The starting design is a nanobody (VHH) of 116 residues, modelled against a largely helical face of the non-specific lipid-transfer protein from Gerbera hybrida.

Target sequence: ISCGQVTSGLVPCFGYLAAGGPVPPACCNGVRGLNNAAKTTPDRQTACGCLKGILAANTRINLNNANSLPGKCGISIGYKITPNIDCSKIH

Starting binder: QLQLVESGGGLVQAGGSLRLSCTASGSLIAMGWFRQGPGKEREFVAVIQLLNGKTYYVDSVKGRFTISRDNAKNTLYLQMNSLKSEDTAVYYCAAIRRGEYFRMYWGKGTRVTVSS

In silico complex, binder last:
Amino acid sequence: ISCGQVTSGLVPCFGYLAAGGPVPPACCNGVRGLNNAAKTTPDRQTACGCLKGILAANTRINLNNANSLPGKCGISIGYKITPNIDCSKIH
Amino acid sequence: QLQLVESGGGLVQAGGSLRLSCTASGSLIAMGWFRQGPGKEREFVAVIQLLNGKTYYVDSVKGRFTISRDNAKNTLYLQMNSLKSEDTAVYYCAAIRRGEYFRMYWGKGTRVTVSS
């Protein structure tokens, strides 16, 4: 898994991530696709690092919306998305 | 830096058509369109993933809008057919640059007004 894949898959989500409101189905398809692609612990740690980079580079993203998104798409990632997350602890 | 130049907006009657264009420089991994209606938040419209050609649309535009790209010219198109008054918005081009894939770049927007 690459950060290009993570970022490009989440493009449909950016309106929700910035402003809330309804989650587009294309956004959940992207979230689900990334969850399925992150099969190993290293994949999940890589995806975690990509999410940190996306948060750091896109100040319009609301953290509450980012943390609510997996659940709204029926996905549990098992950690809280924060700027200071330790991705090496993701399993 | 990446420059995104939108064109093609204007005034059109309901049921009409417009084609938006967005010219970008550089090597890109994704391009898309967002819109912001009066008193609303910016919302996703459509995206094309440039590595695999896969496209996604918000449900309200499926069957009416088509996103496409001319790979040789780095030009993104949005063909908008069967326009409705609720499509009135400022439409923004967005892109993700290779090597800066954490950051989404935005154009300045082009206004589309659909009259009854």
């Amino acid at each position: 898994i690459s950060c290009g894949q993570v970022t490009s898959g989440l493009v449909p989500c950016f309106g929700y991530l910035a402003a809330g409101g309804p989650v587009p189905p294309a956004c959940c398809n992207g979230v689900r696709g990334l969850n399925n692609a992150a099969k190993t612990t290293p994949d999940r740690q890589t995806a975690c690092g990509c999410l940190k980079g996306i948060l750091a580079a896109n100040t319009r993203i609301n953290l509450n919306n980012a943390n609510s998104l997996p659940g709204k798409c029926g996905i549990s990632i098992g950690y809280k998305i924060t700027p200071n997350i330790d991705c090496s602890k993701i399993h | 830096q990446l420059q995104l130049v939108e064109s093609g907006g204007g005034l059109v009657q309901a049921g009409g058509s417009l084609r938006l264009s967005c010219t970008a420089s550089g090597s890109l991994i994704a391009m898309g369109w967002f819109r912001q209606g009066p008193g609303k938040e910016r919302e996703f419209v459509a995206v094309i993933q440039l590595l695999n050609g896969k496209t996604y649309y918000v449900d309200s535009v499926k069957g009416r809008f088509t996103i496409s790209r001319d790979n040789a010219k780095n030009t993104l198109y949005l063909q908008m057919n069967s326009l409705k008054s609720e499509d009135t918005a400022v439409y923004y081009c967005a892109a993700i640059r290779r090597g800066e894939y954490f950051r989404m770049y935005w154009g300045k927007g082009t206004r589309v007004t659909v009259s009854s």

Numbering is sequential along each chain, rather than by an antibody scheme. All structures and outcomes here are computed estimates, and none has been measured.

The binder's Val47 and Ile96 rest on target Val11, its Phe34 and Met104 on target Phe14, and its Tyr56 on target Ala26. Binder Tyr101 and Phe102 meet target Cys3 and Ile54, respectively. Hydrogen bonds join binder Gln49 to the backbone of target Ser8, and the backbones of binder Phe102 and Met104 to target Asn58. Each variant mutates the parent, meaning the best binder so far.

## Variant 1: positions 49 and 101

Tyrosine goes in place of Gln49, which bonds to the backbone of target Ser8, and proline in place of Tyr101, which touches target Cys3. The variant is predicted to bind better and becomes the parent. Tyr49 keeps the bond and also rests against target Ser8, while Pro101 retains its contact and adds a backbone hydrogen bond to target Thr7. Proline may steady the loop, but either mutation could be responsible.

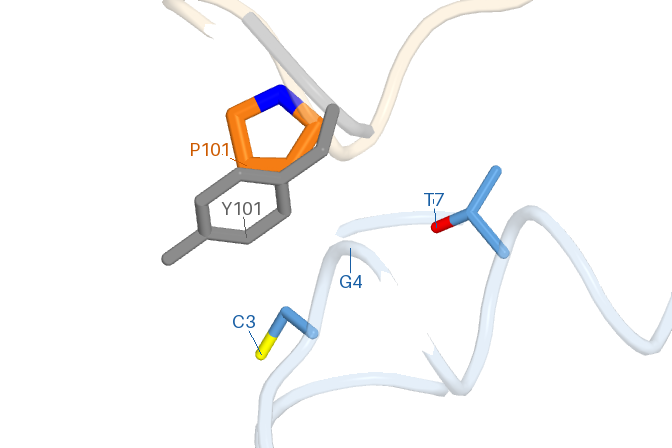
Proline in place of Tyr101 near target Cys3, Gly4 and Thr7, with the old side chain gray, the new one orange and target residues blue. In every panel, a dashed line is a polar contact in that particular model; the text goes by what most predictions agree on, which may be fewer bonds.

## Variant 2: position 103

This variant has asparagine in place of Arg103, which only grazes target Ala57 and Asn58. The modelled interaction gets weaker, so the parent stays. Asn103 is just as peripheral, and binder Glu41 gains contacts with target Gly20 and Gly21, leaving the decline unexplained.

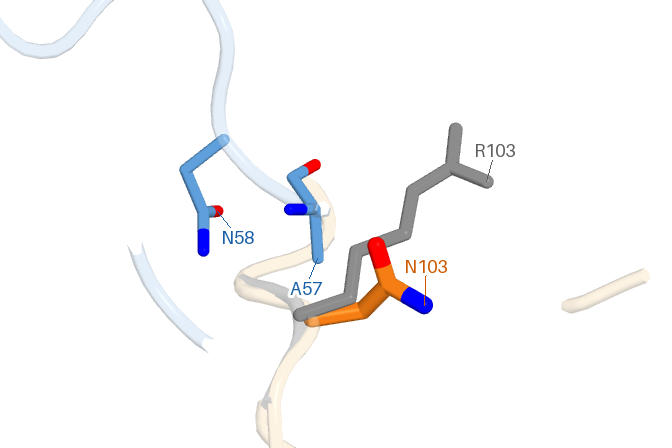
Asparagine in place of Arg103, beside target Ala57 and Asn58.

## Variant 3: positions 47 and 102

Isoleucine stands in place of Val47, which touches target Val11, and arginine in place of Phe102, which covers target Cys3, Cys50, Gly53 and Ile54. Predicted binding is about the same, and neither is kept. Ile47 still meets target Val11. Arg102 holds the patch except for target Cys50, while binder Pro101 leaves target Cys3. Arginine's hydrocarbon stem may partly substitute for the ring.

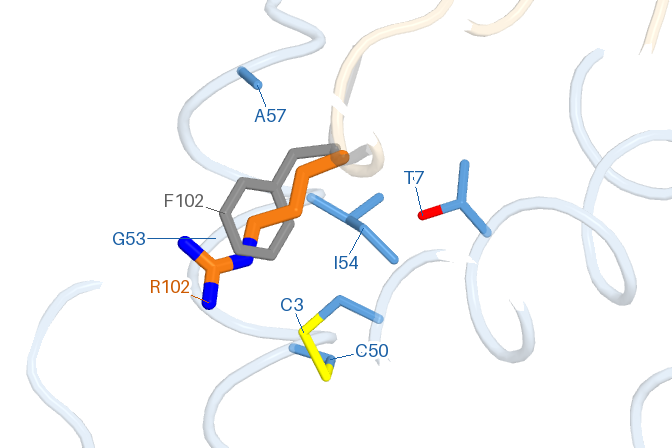
Arginine in place of Phe102, near target Cys3, Cys50, Gly53 and Ile54.

## Variant 4: positions 96, 99 and 102

The mutations are valine in place of Ile96, now against target Thr7; serine in place of Gly99, which has no lasting contact; and tyrosine in place of Phe102, on the patch around target Ile54. Superior by the score, this becomes the parent. All three positions keep their previous contacts or lack of them, so neither the reason nor the responsible mutation is evident.

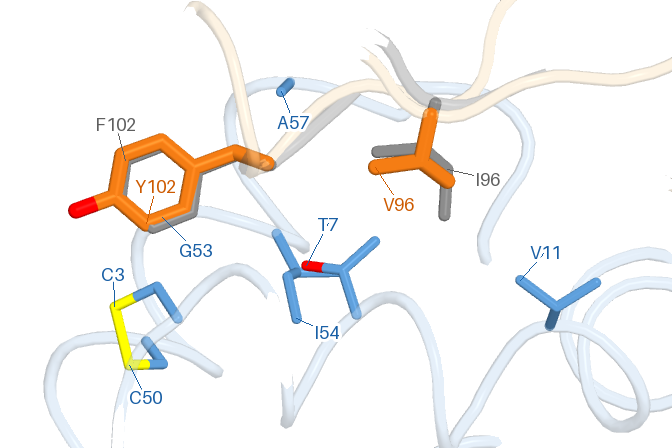
Tyrosine in place of Phe102 and valine in place of Ile96, near target Cys3, Thr7, Val11 and Ile54.

## Variant 5: positions 47, 102 and 104

Isoleucine goes in place of Val47, serine in place of Tyr102 and tryptophan in place of Met104. Between them, the old residues cover target Val11, Phe14 and the Ile54 patch. By the model, this variant is far less likely to bind, and it is dropped. No reliable placement emerges. Tryptophan may crowd a site suited to flexible methionine, or serine may cover too little nonpolar surface.

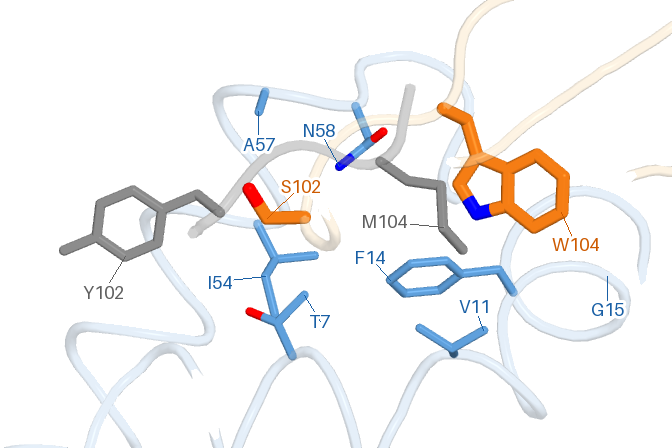
Serine in place of Tyr102 and tryptophan in place of Met104, with target Val11, Phe14, Ile54 and Asn58.

## Variant 6: position 29

Here threonine is in place of Ile29, which leans on target Gly4. The modelled interaction is essentially unchanged, and the parent stands. Thr29 hydrogen-bonds to target Ser8, while binder Ala30 and Tyr49 reach target Ser8 and Gly9, respectively. These gains may simply balance the lost nonpolar contact.

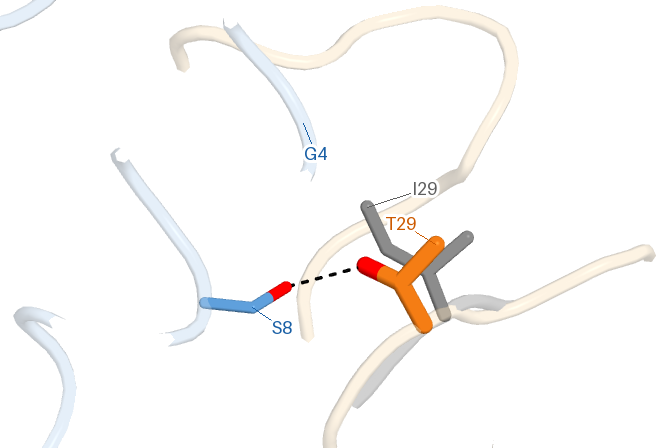
Threonine in place of Ile29, by target Gly4 and Ser8.

## Variant 7: position 31

Glutamate comes in place of Met31, which has no consistent target partner. The variant is level by the score and is not kept. Glu31 also stays clear of the target, which probably explains why its charge matters little.

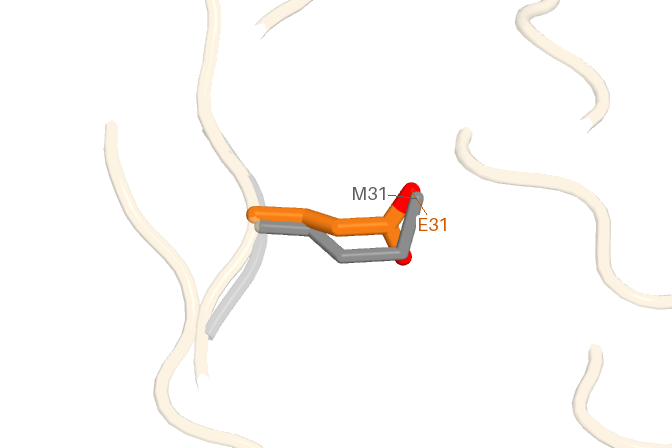
Glutamate in place of Met31, with no target residue close enough to show.

## Variant 8: positions 49 and 103

Arginine goes in place of Tyr49, which bonds to and rests on target Ser8, and proline in place of Arg103, at the fringe of target Ala57 and Asn58. The pair is predicted to destabilize the complex greatly and is discarded. The binder cannot be positioned with confidence. A long, charged residue may fit poorly at 49, although proline's share cannot be separated.

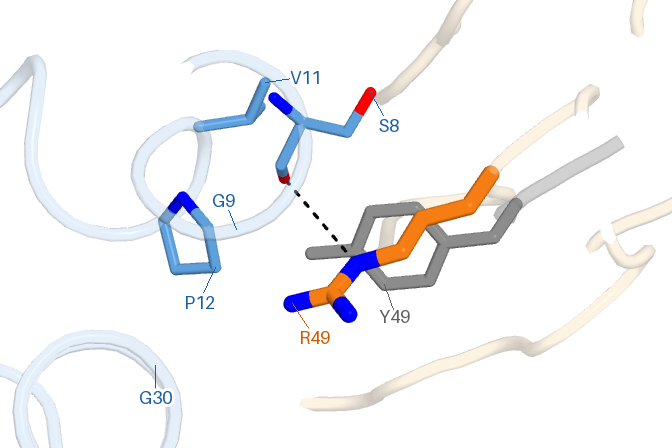
Arginine in place of Tyr49, with target Ser8, Gly9, Val11 and Pro12.

## Variant 9: positions 49 and 101

This variant carries aspartate in place of Tyr49, the partner of target Ser8, and tyrosine in place of Pro101, which engages target Cys3 and Thr7. It is predicted to bind far worse, so the parent remains. Asp49 hydrogen-bonds to target Ser8 but lacks the ring's packing. Tyr101 keeps proline's contacts and adds target Gly4. One plausible cost is partly burying a negative charge without a positive partner.

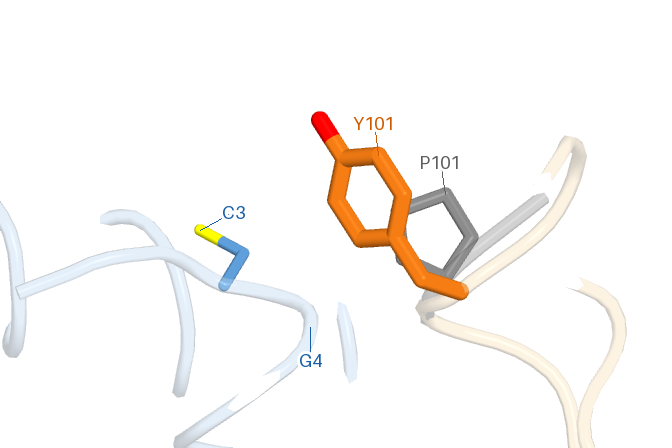
Tyrosine in place of Pro101, beside target Cys3 and Gly4.

## Variant 10: position 103

Phenylalanine is put in place of Arg103, which brushes target Ala57 and Asn58. The result is slightly inferior by the score and is set aside. Phe103 settles on target Ala57, and binder Ala30 on target Ser8. Arginine may better suit this edge, which is probably exposed to water.

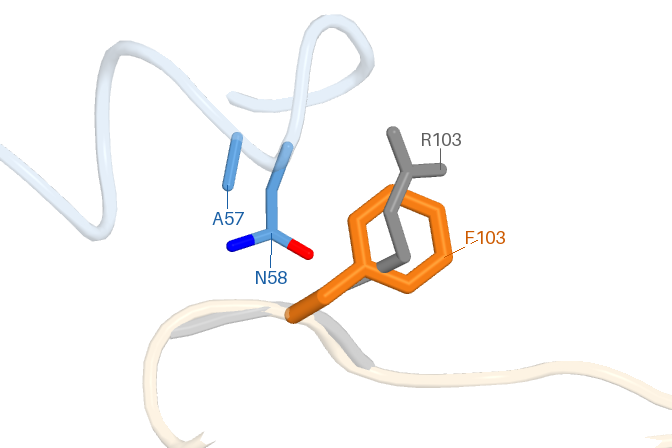
Phenylalanine in place of Arg103, near target Ala57 and Asn58.

## Variant 11: positions 47 and 56

Isoleucine goes in place of Val47, on target Val11, and valine in place of Tyr56, on target Ala26. The modelled interaction gets slightly weaker, and neither is retained. Ile47 keeps its partner, but Val56 scarcely reaches target Ala26, and binder Phe44 loses target Pro24. Valine may be too short to support this side of the interface.

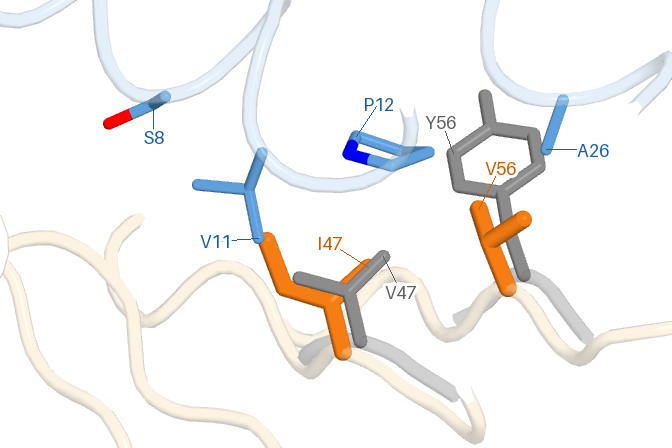
Isoleucine in place of Val47 and valine in place of Tyr56, near target Val11, Pro12 and Ala26.

## Variant 12: positions 97 and 103

Serine stands in place of Arg97, which makes no stable target contact, and proline in place of Arg103, which skims target Ala57 and Asn58. Binding becomes far less likely, by the model, and the parent stays. Neither new residue holds the target. Binder Pro101 loses target Cys3 and Thr7, and binder Tyr102 trades target Cys50 for Gly4, suggesting that the intervening loop shifts.

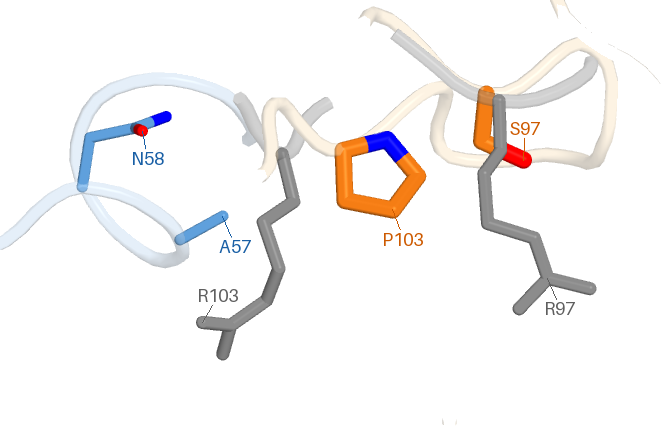
Proline in place of Arg103 and serine in place of Arg97, with target Ala57 and Asn58.

## Variant 13: positions 96, 102 and 103

Isoleucine returns in place of Val96, on target Thr7, and phenylalanine in place of Tyr102, on the target's Ile54 patch, along with alanine in place of the peripheral Arg103. The combination is far inferior by the score and is dropped. Ile96 spreads onto target Ser8 and Val11, Phe102 lacks target Cys50, and Ala103 remains marginal. Binder Tyr49 loses its bond to target Ser8, so the interface may have shifted unfavorably despite gains elsewhere.

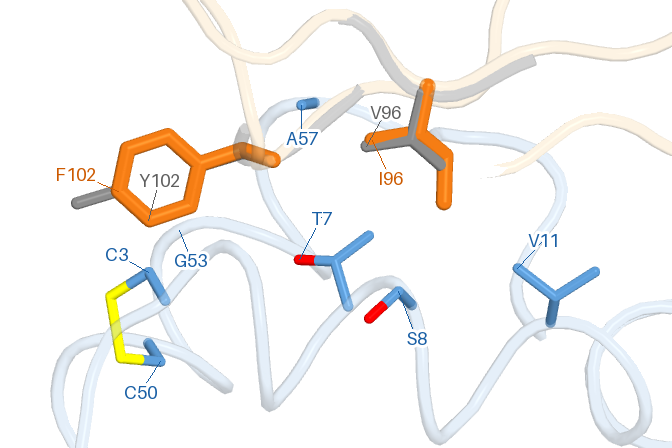
Phenylalanine in place of Tyr102 and isoleucine in place of Val96, near target Thr7, Ser8, Val11 and Cys50.

## Variant 14: positions 49 and 101

Leucine goes in place of both Tyr49, bonded to target Ser8, and Pro101, against target Cys3 and Thr7. The variant is predicted to bind worse and is not kept. Leu49 touches target Ser8 without a hydrogen bond, while Leu101 preserves proline's contacts and adds target Gly4. The missing bond or a looser loop could be the cause.

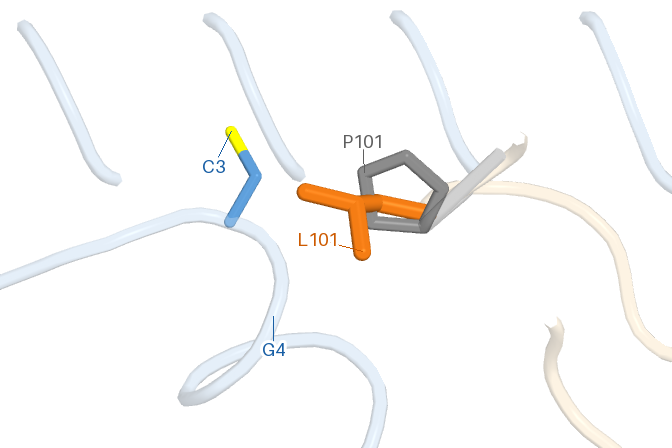
Leucine in place of Pro101, by target Cys3 and Gly4.

## Variant 15: position 49

Asparagine comes in place of Tyr49, which lies against target Ser8 and bonds to its backbone. The modelled interaction gets stronger, making this the parent. Asn49 itself only grazes target Ser8 and Gly9. However, binder Ile29 gains a backbone hydrogen bond to target Ser8, binder Ala30 touches that same serine, and binder Leu51 reaches target Gln5. A smaller, neutral polar residue may let its neighbors approach the helix.

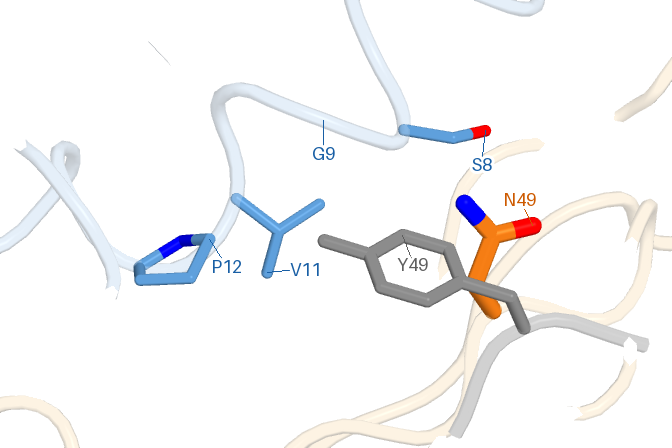
Asparagine in place of Tyr49, near target Ser8, Gly9, Val11 and Pro12.

## Variant 16: positions 49 and 103

Tyrosine goes in place of Asn49, lightly touching target Ser8 and Gly9, and proline in place of Arg103, now resting on target Ala57. Predicted binding hardly moves, and the parent stands. Tyr49 regains its bond, and Pro103 meets target Ala57. Binder Ile29 loses its bond and binder Leu51 its contact, but binder Trp106 reaches target Phe14, so the changes may cancel. Proline at 103 is evidently tolerable here, casting suspicion on its companion mutations in variants 8 and 12.

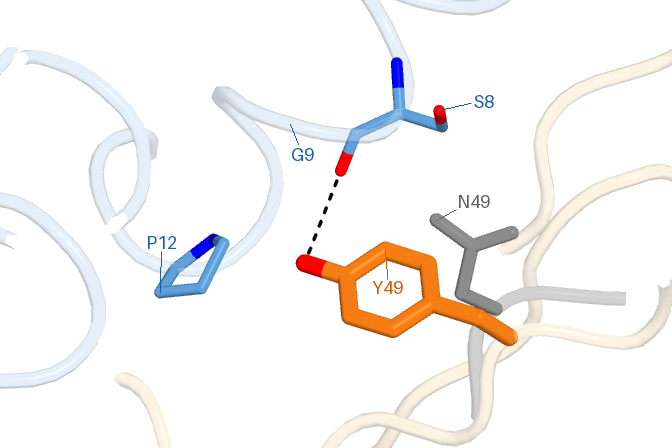
Tyrosine in place of Asn49, beside target Ser8, Gly9 and Pro12.

## Variant 17: position 102

Threonine stands in place of Tyr102, which covers target Cys3, Cys50, Gly53 and Ile54. The mutation is predicted to stabilize the complex and is carried forward. Thr102 gives up target Cys50 but keeps the rest, including the backbone bond to target Asn58. Target Ser8 now bonds to binder Asn49 instead of binder Ile29. Threonine's compact, branched side chain may supply enough packing while letting the binder settle differently.

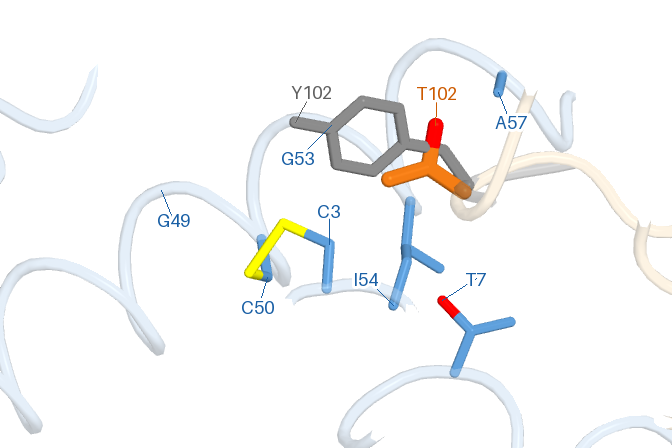
Threonine in place of Tyr102, near target Cys3, Cys50, Gly53 and Ile54.

## Variant 18: positions 96, 103 and 104

Phenylalanine goes in place of Val96, on target Thr7; leucine in place of Arg103, now bonded to the backbone of target Ala57; and histidine in place of Met104, on target Val11 and Phe14. The variant is predicted to bind far worse and is discarded. No trustworthy arrangement is found. Crowding at 96, a lost bond at 103 and added polarity at 104 are all possible causes.

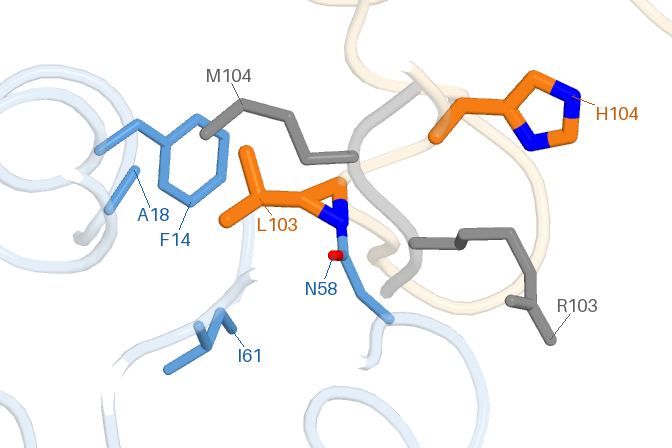
Leucine in place of Arg103 and histidine in place of Met104, with the old binder laid onto the new pose near target Phe14, Ala18, Asn58 and Ile61.

## The resulting design

Variant 17 is the best overall, with this sequence: QLQLVESGGGLVQAGGSLRLSCTASGSLIAMGWFRQGPGKEREFVAVINLLNGKTYYVDSVKGRFTISRDNAKNTLYLQMNSLKSEDTAVYYCAAVRRSEPTRMYWGKGTRVTVSS

It carries Asn49, Val96, Ser99, Pro101 and Thr102. Its interface is modelled with confidence, and it is predicted to bind far better than the start.

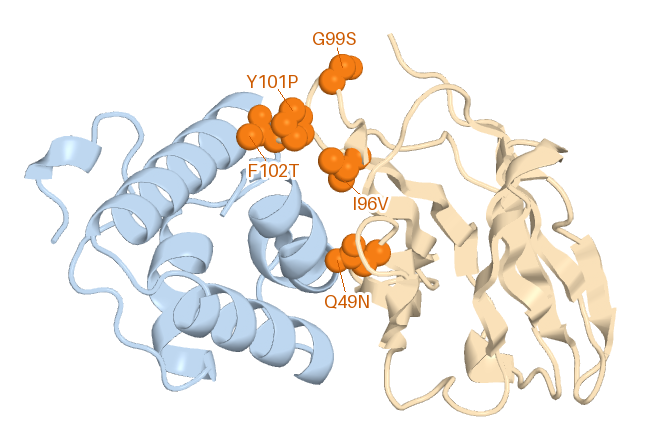
The whole final complex, with the target pale blue, the binder pale orange and side chains that differ from the start as orange spheres.

The predictions favor nonpolar cover for target Val11, Pro12 and Phe14, supplied by binder Phe34, Phe44, Val47 and Met104, with binder Tyr56 reaching target Ala26. Beside target Ser8, they prefer small, neutral asparagine at binder position 49. In the binder's long loop, they favor compact threonine at 102 against target Cys3, Gly53 and Ile54, and arginine at 103 against target Ala57, with backbone bonds to target Asn58 preserved. Binder Val96 and Pro101 engage target Thr7, though neither was tested alone.

The predictions discourage charge at binder position 49, larger residues at 96, rings in place of Met104 and removal of Arg97, although each warning rests on combined mutations. Extra bulk is no dependable route to better predicted binding here: both single mutations that help replace a tyrosine with something smaller.